# Nanobody replacements at a binding site on ribonuclease VapC

The target, bacterial ribonuclease VapC: MLVDTDILIDYLRGNSHAVHYLETNVNLISISSVTVAELFQGVREGEERTRLSTTLSAFTVLPLTEEIAQTAGLYRRDFRSSIGCGLADCMIAATASHHNLELVTLNAKHFGMLPNVTIPYSKG

The starting nanobody: QVQLVESGGGLVQAGDSLRLSCAASGLTSSNYAMGWFRQAPGREREFVASINRDGIAVYGTDSVKGRFAISRDNAKNTMYLQMNSLKPEDTAVYYCAAFVNPPGGPAYTYWGQGTQVTVSS

Co-folded model of the target and the binder:
């Protein structure tokens, strides 16, 4: 499965649903290099950065290749009129497409181009 | 070879309904998302709705949400768009698309030729 950034943010904040879901499926988890960038953009230097690096080492990180970037650009072009479908979401979608992975996200409305999208829990 | 064939367009009055169909051939599974896009004269192509293999739908704007309903019959490789309470601003060429992810190759989008929907006031 490819896990979207929103799930990982919940996990890092200790949300019980995200913790349960990810720890139950830990050996099946991939994330995009885009998700890595999104998580590191807000990190403070020192212990926080070290903990983030250690946490992410448990997941398979999939690279943003030229082929994936081309697909992401086309998704952005075609879906740019829809609410909330930004380039980062398109890169994550293209990563899922290239690897034929199920995408796990809380925000399925951004991923109308994907055949397999799971919403693992509700925000209540 | 993959082909998408739209049908069901036409000329109708405001308030009428139409049902568009898109028959897909040349695809060996249902493991892809399908969608409808539309283009009015002088405007960019606009996302209308999509549906994944499990029947989960996404709609592009609030103006179509609640009036349009997308559905899919995987056994027939056919997607439908039920358009209710049609308005003159719905006038456009409607295109079917399939978002296909072949193993070992790049993701690819197939497009139909389009079907005209004209809504007179």
């Amino acid at each position: 499965m490819l896990v979207d950034t929103d799930i990982l943010i919940d996990y890092l904040r200790g949300n019980s649903h995200a913790v349960h879901y990810l720890e139950t499926n830990v050996n099946l988890i991939s994330i995009s290099s885009v998700t890595v960038a999104e998580l590191f953009q807000g990190v403070r230097e020192g212990e926080e950065r070290t903990r983030l690096s250690t946490t992410l080492s448990a997941f398979t990180v999939l690279p943003l290749t030229e082929e994936i970037a081309q697909t992401a650009g086309l998704y952005r072009r075609d879906f740019r009129s829809s609410i909330g479908c930004g380039l980062a979401d398109c890169m994550i979608a293209a990563t899922a497409s290239h690897h034929n992975l199920e995408l796990v996200t809380l925000n399925a409305k951004h991923f109308g181009m994907l055949p397999n999208v799971t919403i693992p829990y509700s925000k209540g | 070879q993959v082909q998408l064939v739209e049908s069901g367009g036409g000329l109708v009055q405001a308030g009428d309904s139409l049902r568009l169909s898109c028959a897909a051939s040349g695809l060996t599974s249902s493991n892809y998302a399908m969608g409808w896009f539309r283009q009015a004269p002088g405007r960019e192509r606009e996302f209308v709705a999509s549906i994944n293999r499990d029947g989960i739908a996404v709609y592009g704007t609030d103006s179509v949400k609640g009036r349009f309903a997308i559905s899919r019959d995987n056994a027939k490789n056919t997607m439908y768009l039920q358009m209710n309470s049609l308005k003159p601003e719905d006038t456009a060429v409607y295109y079917c698309a399939a978002f296909v992810n072949p193993p070992g190759g790049p993701a690819y989008t197939y497009w139909g030729q389009g079907t005209q929907v004209t809504v007179s006031s």

The site spanned two main stretches of VapC. Binder framework residues F37, E44, R45, F47 and W111 met a helix and loop around target R77 to S82, while CDR1 and CDR2 covered target K109 to N116. Binder F99, in CDR3, lay between the two. Numbering runs sequentially along each chain and follows no antibody scheme.

All complexes were predicted, and effects on binding were computed from their interfaces, not measured. Each mutant was made from, and compared with, the best design so far, called the incumbent.

## CDR2 and CDR3 around target M113 and P115

N52R, in CDR2, sharply decreased predicted affinity. The asparagine had rested against target P115, but with arginine the nanobody could not be placed reliably, leaving no contacts to explain the loss. The starting design remained the incumbent.

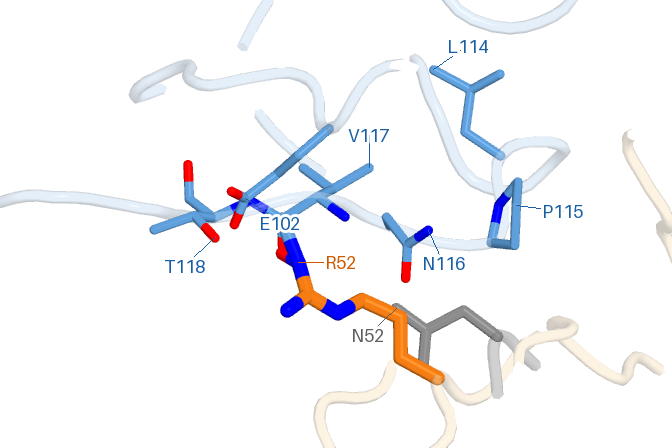
Binder N52R near target L114, P115, N116 and V117, with the old side chain gray, the new one orange and target residues blue. In every panel, a dashed line is a polar contact in that particular model; a bond that most other predictions lack is treated as absent in the text.

F99L was predicted to be very harmful. The CDR3 phenylalanine had lain against target F79 and M113, and the mutant gave no dependable complex. Leucine is also hydrophobic, so the ring's size and flat shape probably mattered.

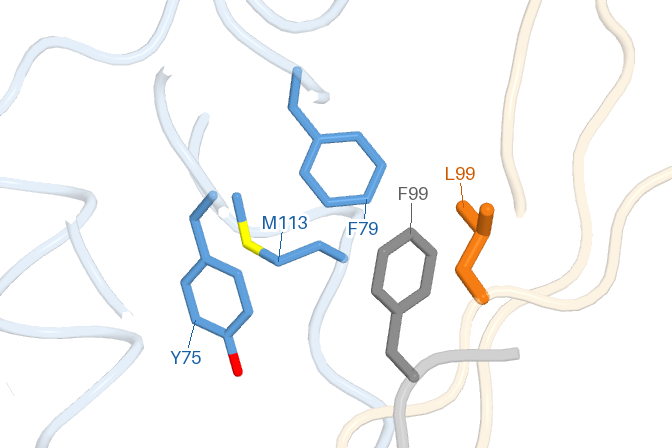
Binder F99L with target Y75, F79 and M113.

With F99H, the modelled interaction got much weaker, and the binding orientation became uncertain. Histidine keeps a flat ring, but a smaller, more polar one, which presumably suited the nonpolar surface of target F79 and M113 poorly.

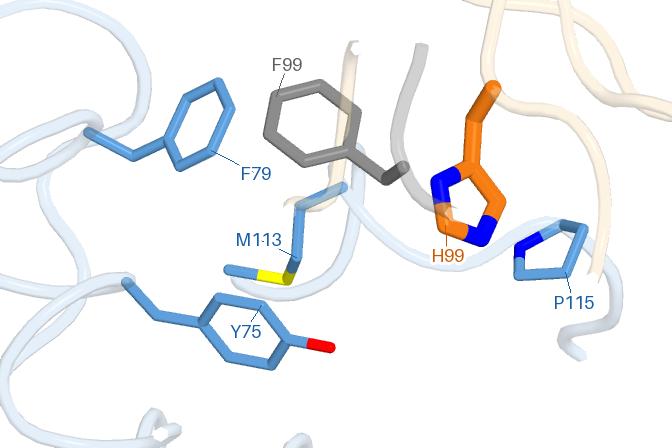
Binder F99H among target Y75, F79, M113 and P115.

G105R, further along CDR3, left predicted affinity essentially unchanged. Glycine had only grazed target E67, and arginine found no lasting partner despite its complementary charge. The replacement was not kept.

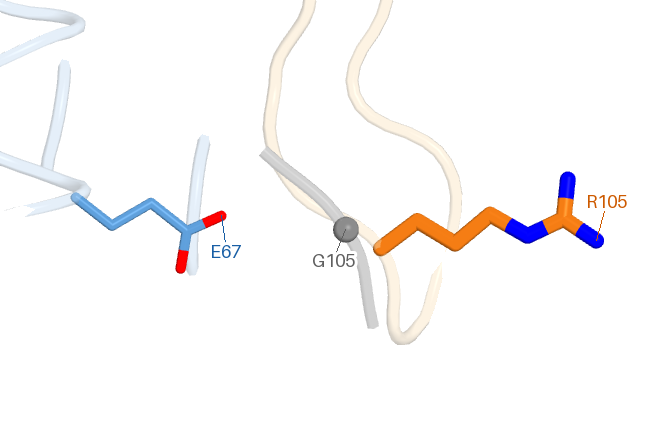
Binder G105R and target E67.

## CDR1 and CDR2 along target A108 to V117

The CDR1 replacement N31T caused a large decrease in predicted affinity. Asparagine had made only marginal contact with target P115 and N116, yet the mutant had no trustworthy placement. Such light contacts did not explain the size of the loss.

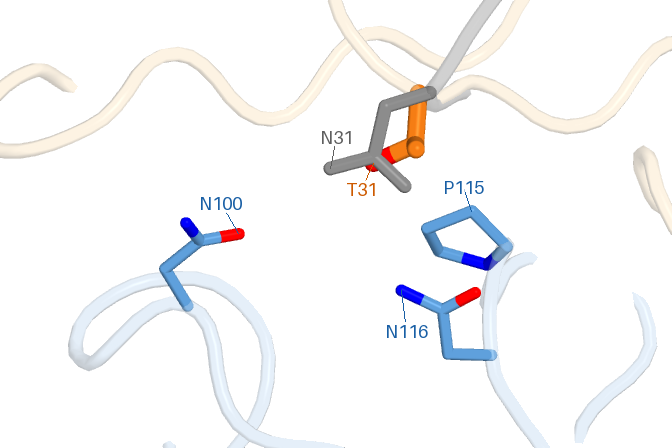
Binder N31T beside target N100, P115 and N116.

S50L, in CDR2, made the modelled interaction far weaker. Serine had sat against target G112 and hydrogen-bonded to its backbone, whereas leucine yielded no reliable complex. Since glycine allows a very close approach, the larger side chain may have lacked room, and it could not supply the hydrogen bond.

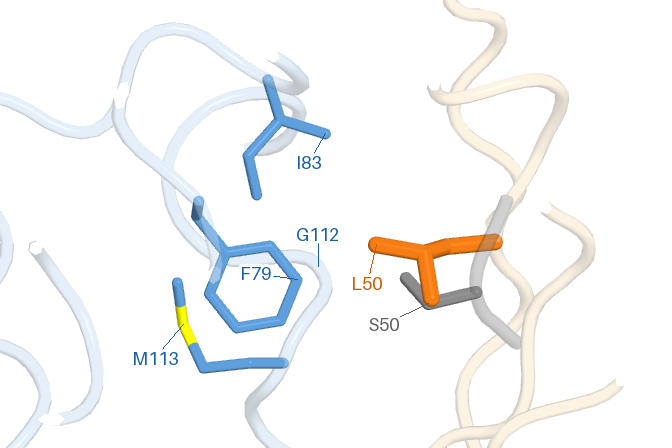
Binder S50L with target F79, I83, G112 and M113.

Y32W, in CDR1, was predicted to be harmless but brought no gain. Either ring merely brushed target P115. Binder A33 and R53 picked up contact with that proline, while A33 lost target M113. This edge position apparently had room for a larger ring, but the incumbent kept its tyrosine.

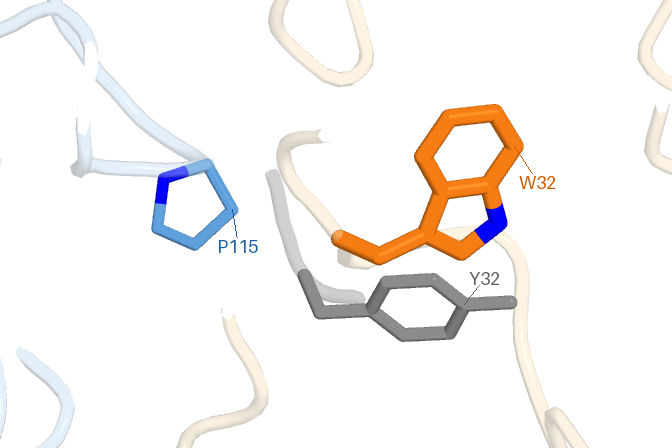
Binder Y32W next to target P115.

I56E, in CDR2, increased predicted affinity, and this mutant became the incumbent. Isoleucine and glutamate both just skimmed target V117, so direct contacts did not account for the gain. One possibility is that a negative charge suited this peripheral position, close in sequence to binder R53, better than a hydrophobic group did.

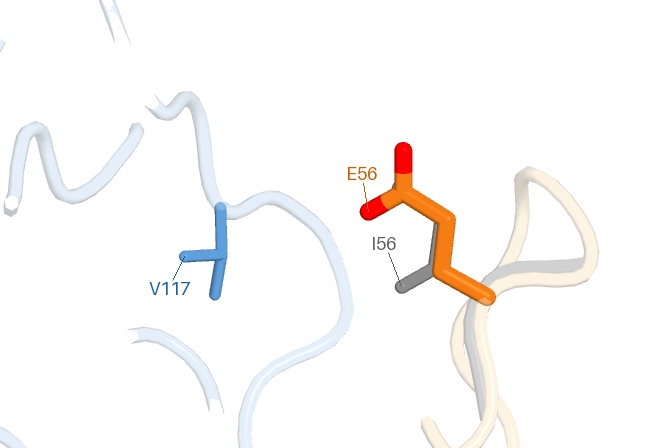
Binder I56E and target V117.

N52R, now made alongside E56, was predicted to be helpful and was carried forward. Where asparagine had simply leaned on target P115, arginine lay along target P115 and V117 and hydrogen-bonded to the backbone of target A108, F111 and L114. Its long side chain ends in a group well suited to bridging backbone carbonyls. Binder N31 also gained a hydrogen bond to target N116, against which binder R53 no longer packed.

The same replacement had been predicted to be very harmful in the starting design, and only I56E distinguished the two backgrounds. The glutamate may have balanced the added positive charge or helped orient the arginine.

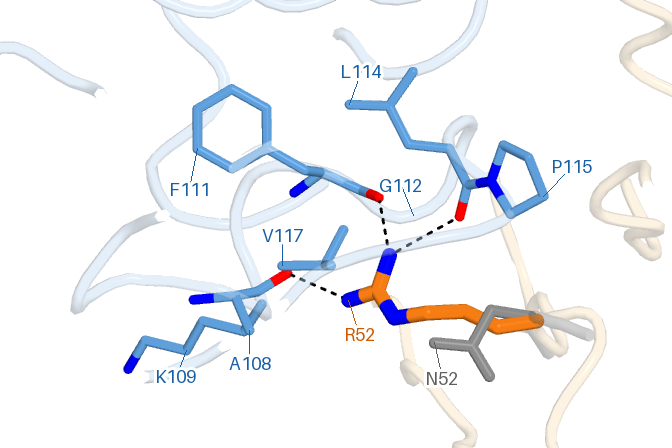
Binder N52R with target A108, F111, L114, P115 and V117.

## CDR3 and CDR2 between the target's helices and G112 loop

The modelled interaction got stronger with P106G, which joined E56 and R52 in the incumbent. The CDR3 proline had had no consistent partner, while glycine came lightly against target S97 and H98. Binder N31 gained a hydrogen bond to target N100, and binder A33 and R53 settled against target P115. In exchange, A33 lost target M113 and L114, and R53 lost its hydrogen bond to target N116. A more flexible CDR3 plausibly let the neighbouring loops reseat.

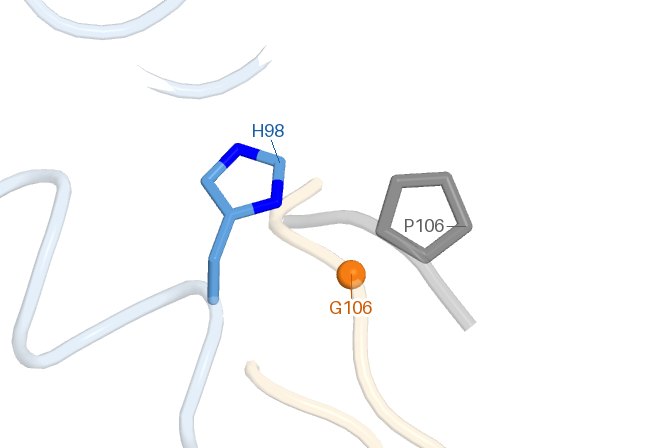
Binder P106G near target H98.

Predicted affinity decreased steeply with S50N. Serine's hydrogen bond to the backbone of target G112 gave way to a complex too uncertain to interpret. Polar asparagine thus fared like nonpolar leucine, suggesting that this CDR2 position needed a small side chain.

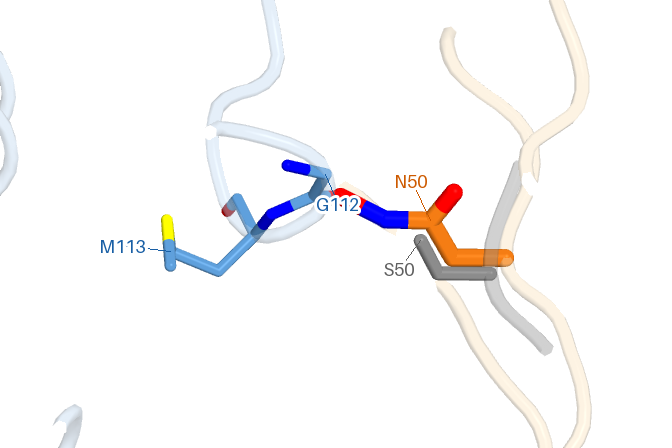
Binder S50N beside target G112 and M113.

F99I weakened the modelled interaction greatly. Without the phenyl ring against target F79 and M113, no convincing arrangement emerged. As with leucine, a branched aliphatic group seemed a poor substitute for a broad aromatic face.

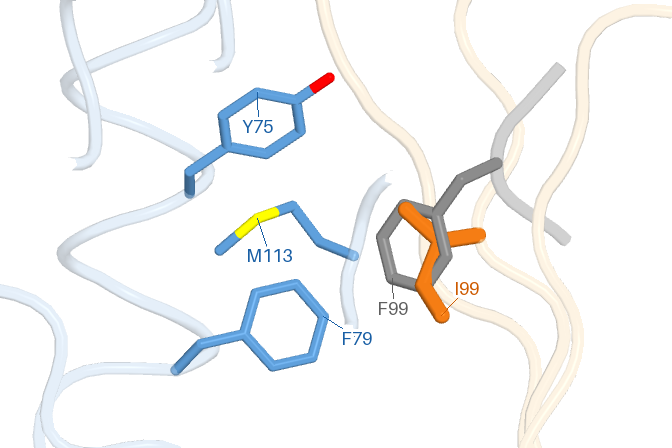
Binder F99I with target Y75, F79 and M113.

N101Y, in CDR3, was predicted to be harmful and was dropped. Tyrosine preserved asparagine's contact with target S97, reached target P115, and hydrogen-bonded to target Y75 and the backbone of target M113. The added contacts did not explain the decline, although fitting the bulky ring may have carried a cost in strain or buried polar groups.

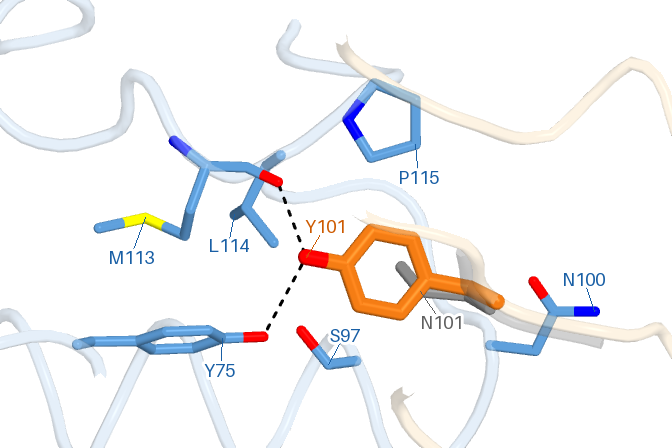
Binder N101Y among target Y75, S97, M113 and P115.

After F99Y, predicted affinity stayed about level, so the incumbent retained phenylalanine. Tyrosine maintained the contacts with target F79 and M113, added target Y75, and formed a hydrogen bond to target D78. This supported the idea that the six-membered aromatic ring was what counted, with the hydroxyl offering no net benefit.

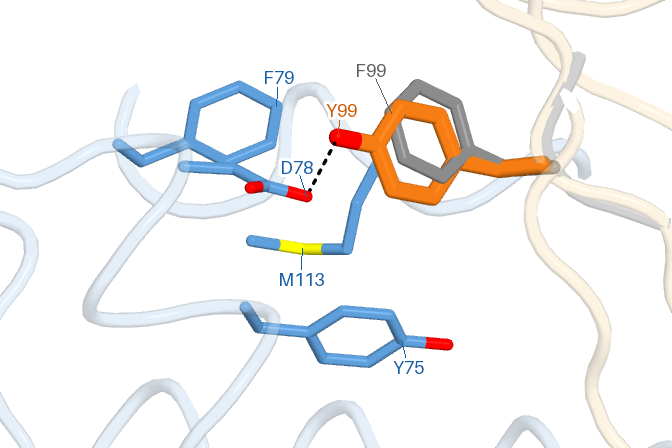
Binder F99Y with target Y75, D78, F79 and M113.

## CDR2 and CDR1 beside target P115 and N116

R53A, in CDR2, was predicted to be harmless, though no improvement, and was not adopted. Like arginine, alanine rested on target P115 and shared a main-chain hydrogen bond with it, which probably made the long side chain dispensable. Binder A33 traded target P115 for M113, and binder N31 lost its hydrogen bond to target N100.

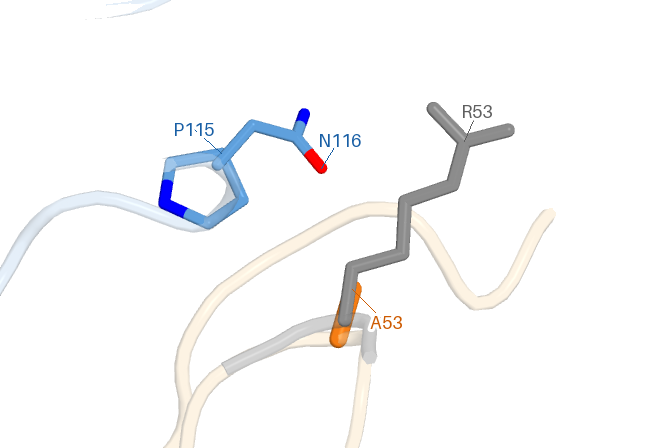
Binder R53A next to target P115 and N116.

With N31V, the modelled interaction got drastically weaker. In the incumbent, this CDR1 asparagine hydrogen-bonded to target N100 and N116. Valine's side chain cannot do so, and the mutant could not be positioned with confidence. Valine and threonine both lack the amide and branch close to the backbone, so either feature could have been responsible.

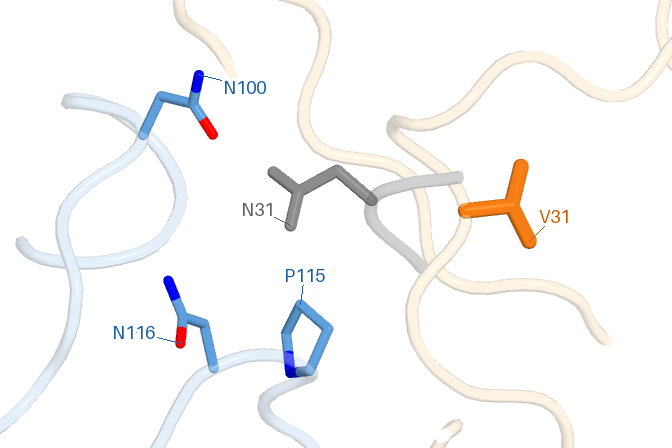
Binder N31V beside target N100, P115 and N116.

## The whole interface

The best design carried I56E, N52R and P106G. Its complex was modelled with confidence, and its predicted affinity was far above that of the starting nanobody.

Its sequence: QVQLVESGGGLVQAGDSLRLSCAASGLTSSNYAMGWFRQAPGREREFVASIRRDGEAVYGTDSVKGRFAISRDNAKNTMYLQMNSLKPEDTAVYYCAAFVNPPGGGAYTYWGQGTQVTVSS

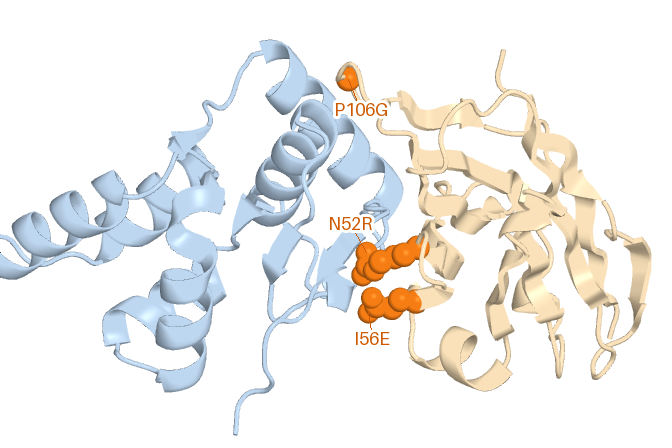
The final complex, with the target pale blue, the binder pale orange and the side chains changed by N52R, I56E and P106G as orange spheres.

Against this target, the predictions favored a phenylalanine or tyrosine at binder position 99 to cover target F79 and M113, a small serine at 50 against target G112, and asparagine at 31 near target N100 and N116. They favored arginine at binder position 52 to engage the backbone of target A108, F111 and L114, but only once glutamate occupied binder position 56. Flexible glycine was preferred to proline at binder position 106.

The framework's aromatic contacts and its salt bridges, binder E44 to target R80 and binder R45 to target D78, were present in both the starting and final models but were never varied. Binder positions 32, 53 and 105 tolerated the replacements tried without benefiting from them.

On the binder, the predictions argued against aliphatic residues or histidine at 99, larger side chains at 50, threonine or valine at 31, and tyrosine at 101, even though that tyrosine touched more of the target.